The target is the large ribosomal subunit protein bL17: MRHGHGLRKLNRTSSHRLAMLQNMMNSLIEHEVIKTTVPKAKELRRVIEPMITLAKKPTVANKRLAFDRLRDRDSVVKLFGELGPRFAARPGGYTRILKMGFRVGDNAPMALVELVDRPEIKEEAAEQGAAE

The starting binder is an antibody Fv, its heavy (H:) and light (L:) chains each numbered sequentially: VH: EVQLVQSGAEVKKPGASVKVSCKASGYTLADYMMHWVRQAPGQGLEWIGYILAKINDITYARKFQGRVTMTADTSTSTVYMELSSLRSEDTAVYYCARQKGLDGPYFAYWGQGTLVTVSS VL: DVQVTQSPSSLSASVGDRVTITCRSSQSVIDLYGINLFSWYLHKPGKAPQLLIYEASNRASGVPDRFSGSGSGTDFTLTISSLQPEDFATYYCQQNLMFRATFGQGTKVEIK

Backbone model:
Amino acid sequence: MRHGHGLRKLNRTSSHRLAMLQNMMNSLIEHEVIKTTVPKAKELRRVIEPMITLAKKPTVANKRLAFDRLRDRDSVVKLFGELGPRFAARPGGYTRILKMGFRVGDNAPMALVELVDRPEIKEEAAEQGAAE
Amino acid sequence: EVQLVQSGAEVKKPGASVKVSCKASGYTLADYMMHWVRQAPGQGLEWIGYILAKINDITYARKFQGRVTMTADTSTSTVYMELSSLRSEDTAVYYCARQKGLDGPYFAYWGQGTLVTVSS
Amino acid sequence: DVQVTQSPSSLSASVGDRVTITCRSSQSVIDLYGINLFSWYLHKPGKAPQLLIYEASNRASGVPDRFSGSGSGTDFTLTISSLQPEDFATYYCQQNLMFRATFGQGTKVEIK
Repeated sequence: MRHGHGLRKLNRTSSHRLAMLQNMMNSLIEHEVIKTTVPKAKELRRVIEPMITLAKKPTVANKRLAFDRLRDRDSVVKLFGELGPRFAARPGGYTRILKMGFRVGDNAPMALVELVDRPEIKEEAAEQGAAE
Repeated sequence: EVQLVQSGAEVKKPGASVKVSCKASGYTLADYMMHWVRQAPGQGLEWIGYILAKINDITYARKFQGRVTMTADTSTSTVYMELSSLRSEDTAVYYCARQKGLDGPYFAYWGQGTLVTVSS
Repeated sequence: DVQVTQSPSSLSASVGDRVTITCRSSQSVIDLYGINLFSWYLHKPGKAPQLLIYEASNRASGVPDRFSGSGSGTDFTLTISSLQPEDFATYYCQQNLMFRATFGQGTKVEIK
């Protein structure tokens, strides 16, 4: 009875929070924009920016560390193959938090979190349609 | 070159629905917010809502909640705005407008407008 | 929602006059990065609205130097330094906090 029953008792709040943050990181890497609450957006920024910094140095050790945190192969591939090179010259600040108003029901403050684009990518400047 | 081309004028009876299309060219539709704005005769500009197709983020102005539906078809690069339970007050020119970007929330590009007339 | 009050509702002016239009927002339109999410548009009958000023003070491409925007936070001004015949139009201010746009009521500028 007592032997053979390994009881794994985790702090459910901490485990749920880690899984939520992991899911948000994978979504942000895939879509480069996600919608969440302002507090969660700030938590996401805190964890995703070090991941992008890690991806600037594509060693085997760094890829393994990224997989241990993300648990998603496609995210690690994009992180090191696309995002690391894209932000190579940027010292930090890879994300932007854009306020979105309040969620119906609980009135939670909402935000978009986006990965920033490089300035030289903006060849379609806002005035293109106005120049007609 | 960014262009927004809207469907033609519509005449509807009260209680019907109208679906206005906005075909985008010169960029990837899903990557940018598309807003809808209308102007009734003798009135100012009125914001209806937006769609950001990439993450299926759709928001309507309170006044239109429950009567408006926005959809996007990325394969045809077209956004649709459907307004139901039409009233005479819904007679207006309807515009689609693309936001410059998430970090540039101003309406840089506009469609030509679609007149919707609601009459008995 | 954020309310935007625009004045005057209409005005008449002569070619060459300096014209000033004001808008007030019910709350600050400054984002987390210090940018005013506030714009001005020109609208002529039969045409789509045209962006004039973005981020309170930046002229859109192709907009003549006689158009200028100023203000921050809640109070904003559009100035036309020397009114031209082609400036006959209705002008709208707009806030876009949280991607929920609100337009002012509009100012119809008539040339005498």

Every structure and outcome here is a computed prediction, untested by experiment.

Problem: The framework residue L:Y54 has no stable contact with the target. Can you tell me whether L:Y54L damages the interface?

Solution: No, predicted binding holds. The binder shifts position, but leucine makes no lasting contact either, which probably explains the tolerance. The starting design remains the parent, the best so far and the basis of the next mutant.

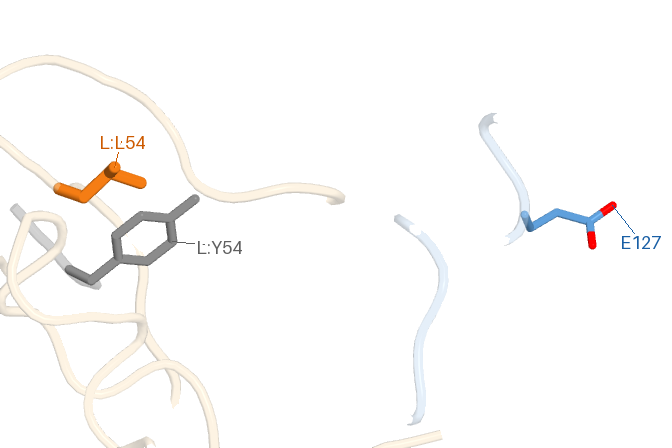
L:Y54L near target E127, with the old side chain gray, the new one orange and the target's residues blue. Throughout, dashed lines are the polar contacts of just the one model drawn; the text goes by what most predictions agree on, which may be fewer bonds.

Problem: H:K54, in CDR-H2, lies against target H31 and hydrogen bonds to its backbone. Does binding get worse or better with H:K54L?

Solution: Far worse, by prediction, and the parent stays. The mutant cannot be placed reliably on the target, so its contacts are unknown. Perhaps a branched, nonpolar leucine cannot stand in for the reach and polar tip of lysine.

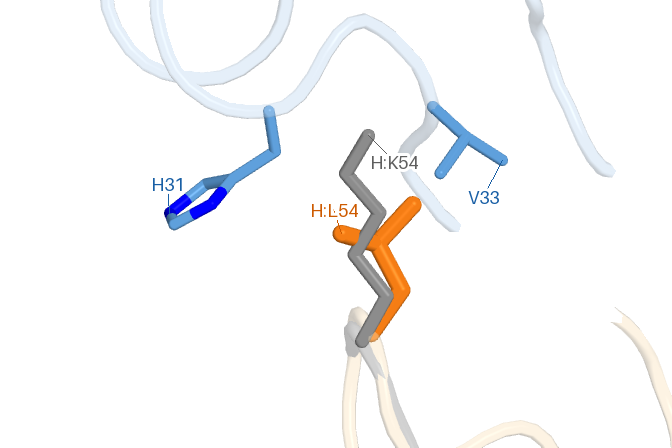
H:K54L, overlaid on the parent's pose, with target H31 and V33.

Problem: H:A108, in CDR-H3, does not steadily touch the target. True or false: H:A108Y would boost affinity.

Solution: False; predicted affinity stays level, and the replacement is set aside. The pose moves and the backbone of H:D31 gains a hydrogen bond to target R118, but the tyrosine itself finds no partner. Its ring seems too far from the target to help.

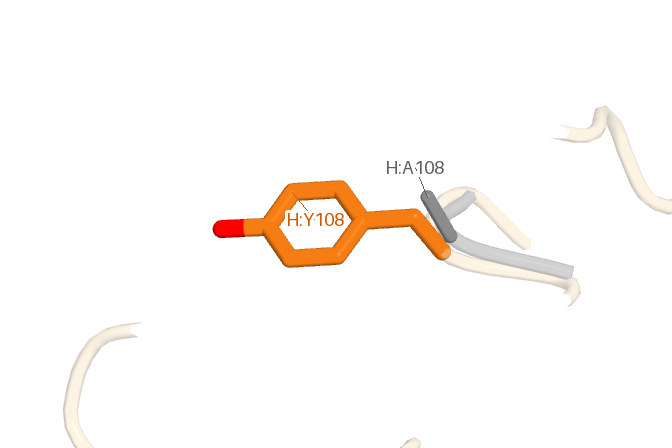
H:A108Y, with no target residue near enough to draw.

Problem: H:L102, in CDR-H3, nestles against target V33, L112 and E114. Would you say H:L102K damages the interface?

Solution: Yes, binding is expected to suffer, so leucine stays. No dependable pose emerges. Although lysine could in principle pair with target E114, it would also bring a charge against the nonpolar V33 and L112 of the target's strands, where shedding its water is probably too costly.

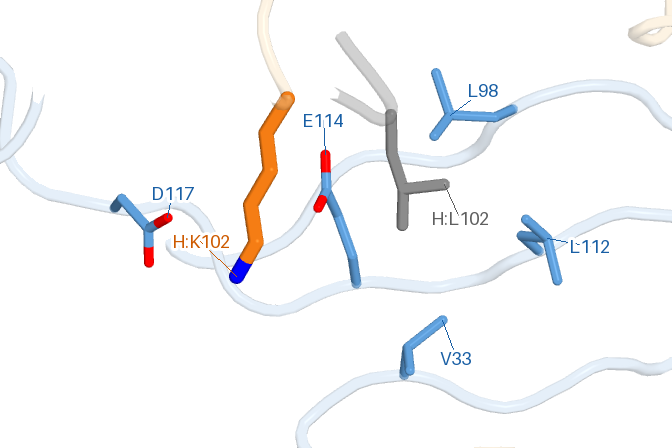
H:L102K, overlaid on the parent's pose, with target V33, L112 and E114.

Problem: H:D57, in CDR-H2, forms a salt bridge with target K35. Can you tell me whether binding gets worse or better with H:D57L?

Solution: Worse, according to the prediction, and the mutant is dropped. Its placement is uncertain. Leucine cannot form the salt bridge, but its shape may also fit poorly here, so we cannot conclude that the charge is essential.

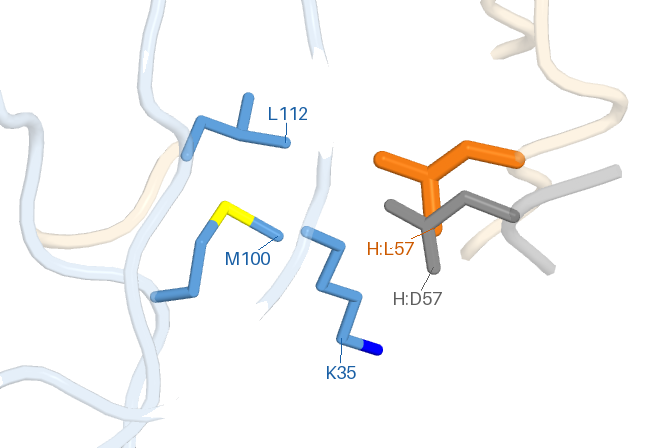
H:D57L with target K35, M100 and L112.

Problem: H:Y109, at the end of CDR-H3, makes no persistent target contact. True or false: H:Y109H would raise affinity.

Solution: False; computed affinity is about the same, and the parent stands. Histidine also stays out of steady contact, and a new hydrogen bond from the H:D31 backbone to target R118 brings no evident gain. Neither ring appears to carry the interface.

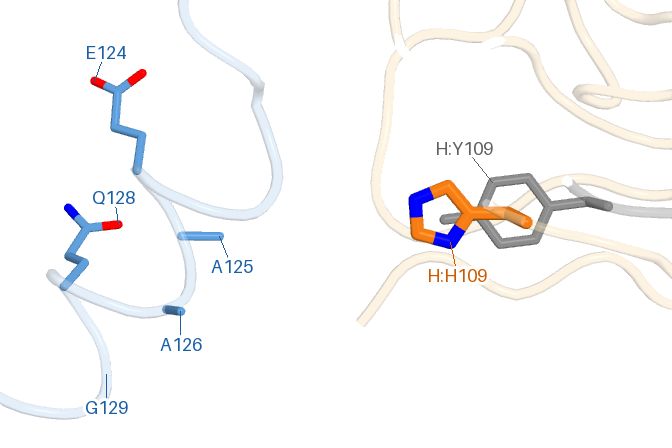
H:Y109H with target E124, A125 and Q128.

Problem: L:F99, in CDR-L3, rests on target L98, M100 and L112. Does L:F99W harm the interface?

Solution: Yes, modelled binding suffers, and phenylalanine is retained. The mutant has no convincing bound arrangement. Tryptophan keeps the aromatic character, but its larger double ring may not fit this hydrophobic patch on the target's strands.

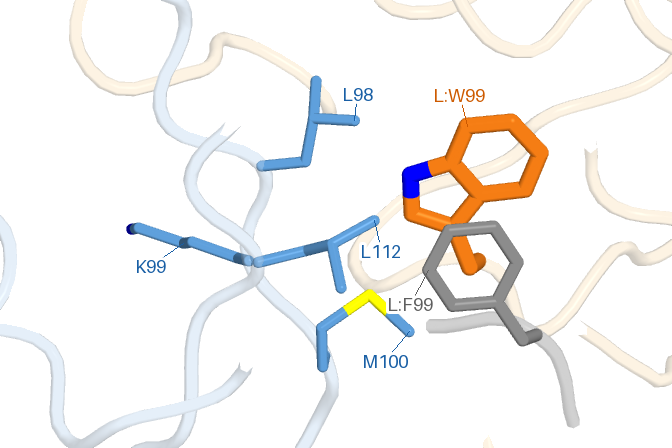
L:F99W with target L98, K99, M100 and L112.

Problem: L:Y33, in CDR-L1, leans on target R96 and hydrogen bonds to the backbone of target I97. Is binding worse or better with L:Y33F?

Solution: Much worse, the prediction says, so tyrosine stays. There is no trustworthy pose to inspect. Since the replacement removes only the hydroxyl, the likely cause is the loss of its bond to the target backbone.

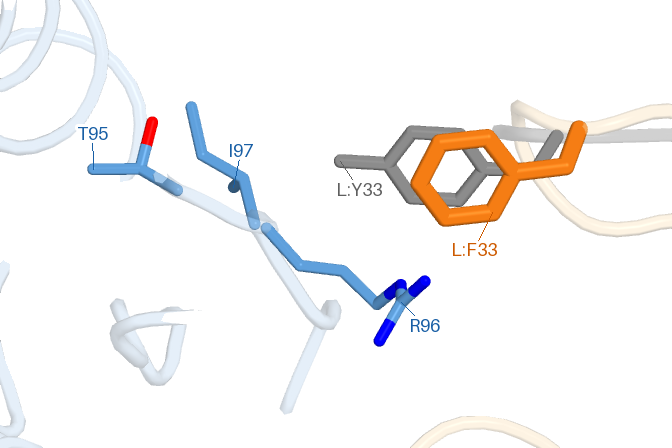
L:Y33F, overlaid on the parent's pose, with target T95, R96 and I97.

Problem: H:D103, in CDR-H3, sits against target R96 and forms a salt bridge with it. True or false: H:D103A would boost affinity.

Solution: True, predicted affinity goes up, and this mutant becomes the parent. Alanine gives up the salt bridge but still touches target R96, and its backbone now hydrogen bonds to target E114. A small, neutral side chain may let the loop settle near that glutamate, which aspartate would tend to repel. A salt bridge need not be a net benefit.

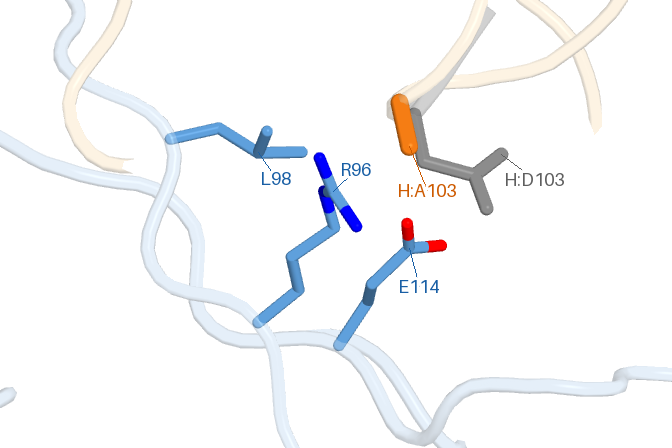
H:D103A with target R96, L98 and E114.

Problem: H:P105, also in CDR-H3, has no regular partner on the target. Can you tell me whether H:P105K damages the interface?

Solution: No, it is predicted to benefit binding, and it joins H:D103A in the parent. Lysine hydrogen bonds to the backbone of target K99. The binder shifts, with H:D57 now pressing against target K35 and H:A103 losing its bond to target E114. The gain could come from lysine's reach, from freeing the loop of a rigid proline, or from both.

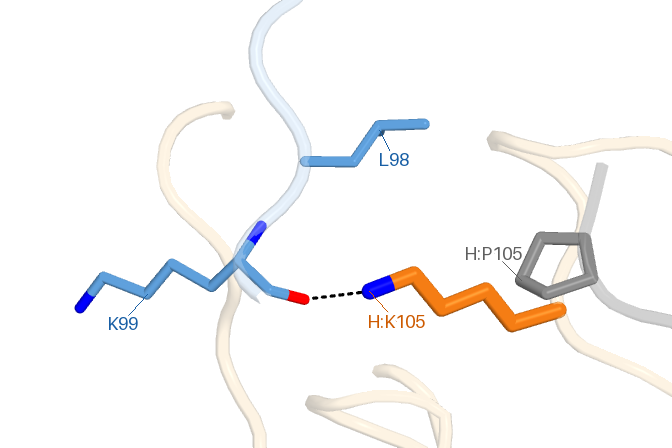
H:P105K with target L98 and K99.

Problem: In this parent, L:F99 still covers target L98, M100 and L112. Does binding get worse or better with L:F99P?

Solution: Worse, as modelled, and the parent is kept. Proline reaches only target M100. In the altered pose H:Y32 meets target E120, but H:L102 leaves target L112 and L:M98 leaves target K99. Proline is probably too short to span the patch and may also distort the loop.

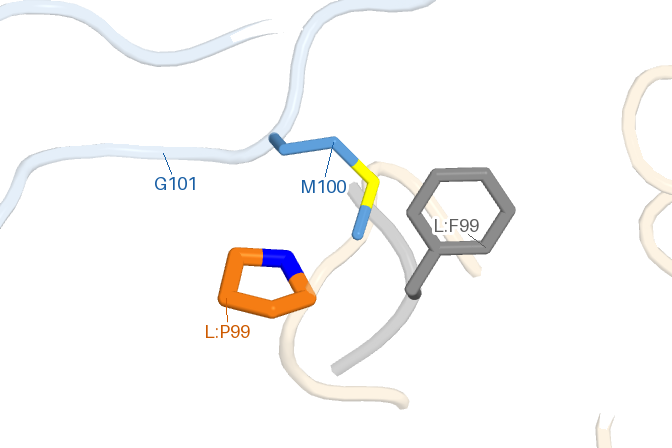
L:F99P with target M100 and G101.

Problem: H:A103 now touches just target R96. True or false: H:A103M would strengthen binding.

Solution: False; expected affinity goes down, so alanine stays. Methionine touches both R96 and L98 of the target, while H:K54 loses contact with target V33. With alanine ahead of both aspartate and methionine, this position seems to prefer a small side chain, even when a larger one reaches more surface.

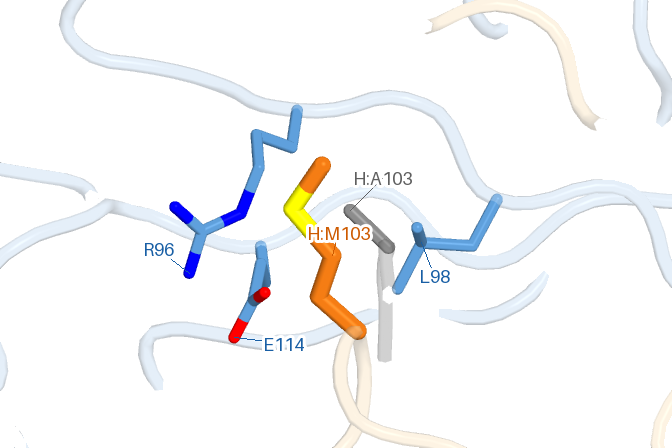
H:A103M with target R96, L98 and E114.

Problem: H:I55, in CDR-H2, only grazes target V33, K35 and L112. Would H:I55Y damage the interface?

Solution: Yes, predicted binding suffers, and isoleucine remains. Tyrosine lies against target V33 and hydrogen bonds to the backbone of target H31, and L:Y33 gains packing with target I97. However, H:K54 loses its own bond to that H31 backbone and its packing with target H31 and V33. The larger ring apparently wins its contacts by displacing its neighbour.

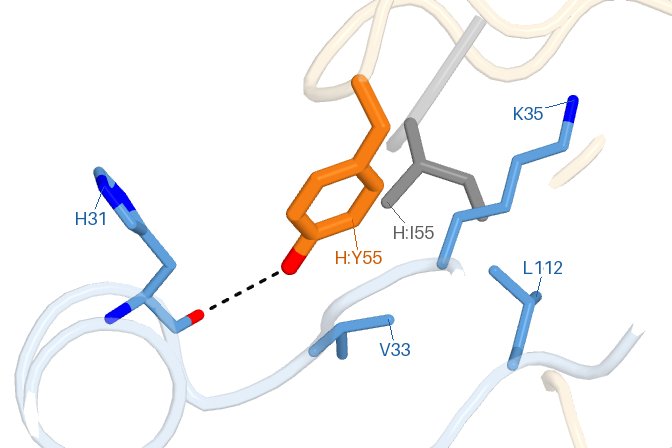
H:I55Y with target H31, V33, K35 and L112.

Problem: L:L32, in CDR-L1, contacts target I97 and K99. Tell me, please, is binding worse or better with L:L32D?

Solution: Better, by prediction, and the replacement is carried into the parent. Aspartate lets go of target I97 but stays against target K99 and forms a salt bridge with it. That charge pairing seems to outweigh two further losses, the H:K54 bond to the backbone of target H31 and the L:M98 contact with target K99.

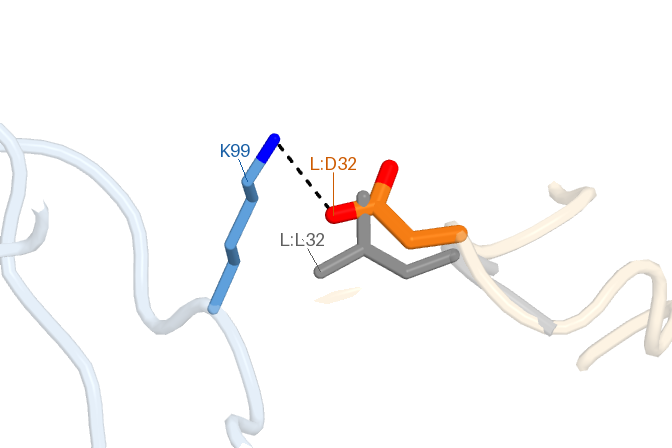
L:L32D with target K99.

Problem: Beside the new aspartate, L:Y33 still meets target R96 and bonds to the backbone of target I97. True or false: L:Y33F would boost affinity in this parent.

Solution: False; computed affinity falls, and tyrosine is kept again. Phenylalanine holds its place against target R96, but the hydrogen bond is gone. Seeing a loss in two different parents supports the inference that the hydroxyl matters.

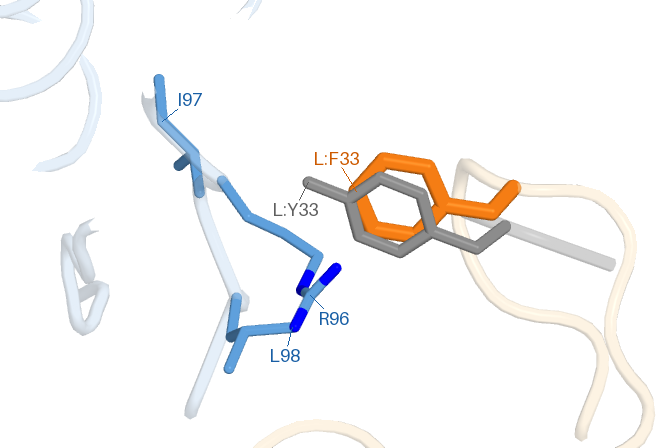
L:Y33F with target R96, I97 and L98.

Problem: H:D57 now has both packing and a salt bridge with target K35. Can you say whether H:D57V harms the interface?

Solution: No, binding is expected to hold, and the parent is unchanged. Valine keeps the packing without the salt bridge. H:K54 regains its bond to the backbone of target H31 and H:I55 meets target H31 and I34, while H:D31 loses a salt bridge to target R118. These changes may roughly cancel. The charge is dispensable here, so leucine's poorer result could reflect its shape or its different parent.

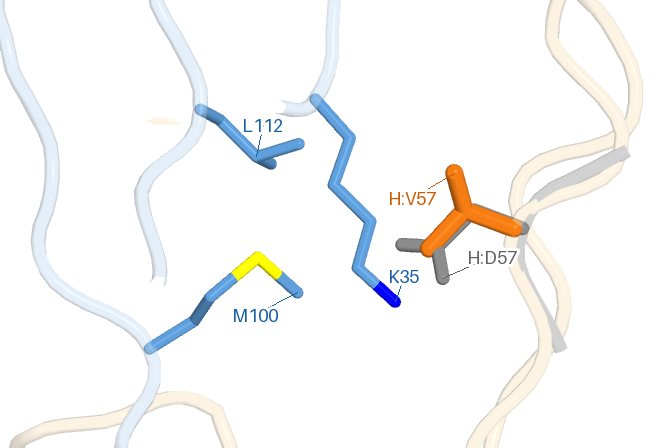
H:D57V with target K35, M100 and L112.

Problem: The ring of L:F99 continues to span target L98, M100 and L112. Does L:F99M make binding worse or better?

Solution: Worse, in the prediction, so the parent stands. Methionine touches only target M100. Elsewhere, H:K54 and H:K105 recover hydrogen bonds to the backbones of target H31 and K99 respectively, and L:M98 reaches target G101, but these do not compensate. A flexible chain probably covers the patch less well than a flat ring.

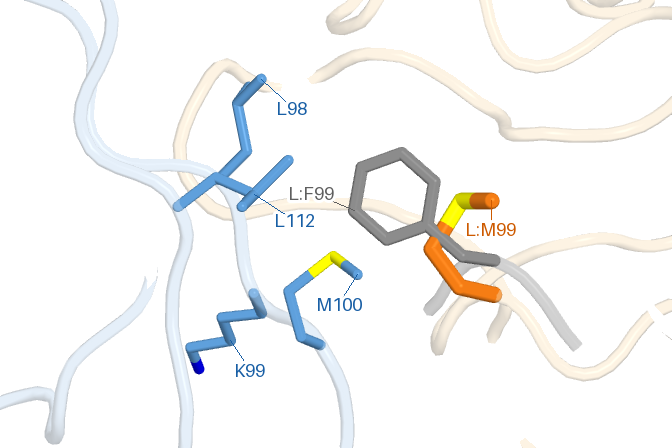
L:F99M with target L98, K99, M100 and L112.

The best design overall carries H:D103A + H:P105K + L:L32D and is predicted to bind far better than the start: VH: EVQLVQSGAEVKKPGASVKVSCKASGYTLADYMMHWVRQAPGQGLEWIGYILAKINDITYARKFQGRVTMTADTSTSTVYMELSSLRSEDTAVYYCARQKGLAGKYFAYWGQGTLVTVSS VL: DVQVTQSPSSLSASVGDRVTITCRSSQSVIDDYGINLFSWYLHKPGKAPQLLIYEASNRASGVPDRFSGSGSGTDFTLTISSLQPEDFATYYCQQNLMFRATFGQGTKVEIK

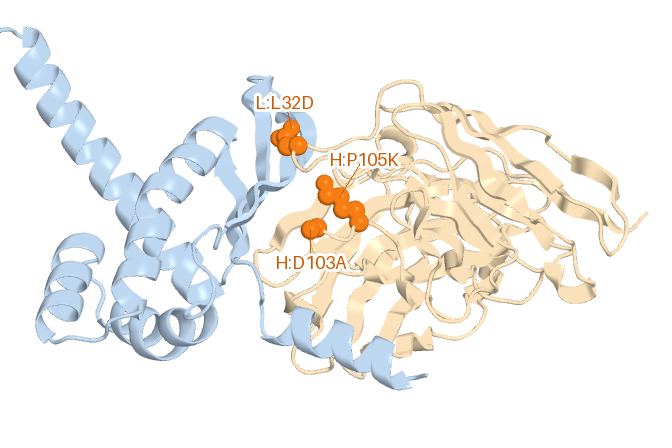
The final complex, with the target pale blue, the binder pale orange and the side chains that differ from the start as orange spheres.

So what does bL17 want from a binder? The predictions favor well-fitted hydrophobic side chains on its strands: leucine at H:102 against target V33 and L112, and phenylalanine at L:99 across target L98, M100 and L112. Around these, they favor tyrosine at L:33 to bond to the backbone of target I97, aspartate at L:32 to pair with target K99, and lysine at H:54 beside target H31. In the final model, H:D31 also pairs with target R118, and H:Y32 and H:R98 engage the target helix around E124, though no mutant tests these positions.

Within CDR-H3, the predictions prefer a small alanine at H:103 next to target R96, and lysine over proline at H:105. That lysine has no steady contact in the final model, so contacts alone do not explain its value. Facing target K35, H:57 accepts aspartate or valine, while the replacements at L:54, H:108 and H:109 make little difference.

The predictions argue against putting a positive charge at H:102, removing the hydroxyl at L:33, adding bulk at H:55 or H:103, placing leucine at H:54 or H:57, and trading the ring at L:99 for something larger, shorter or more flexible.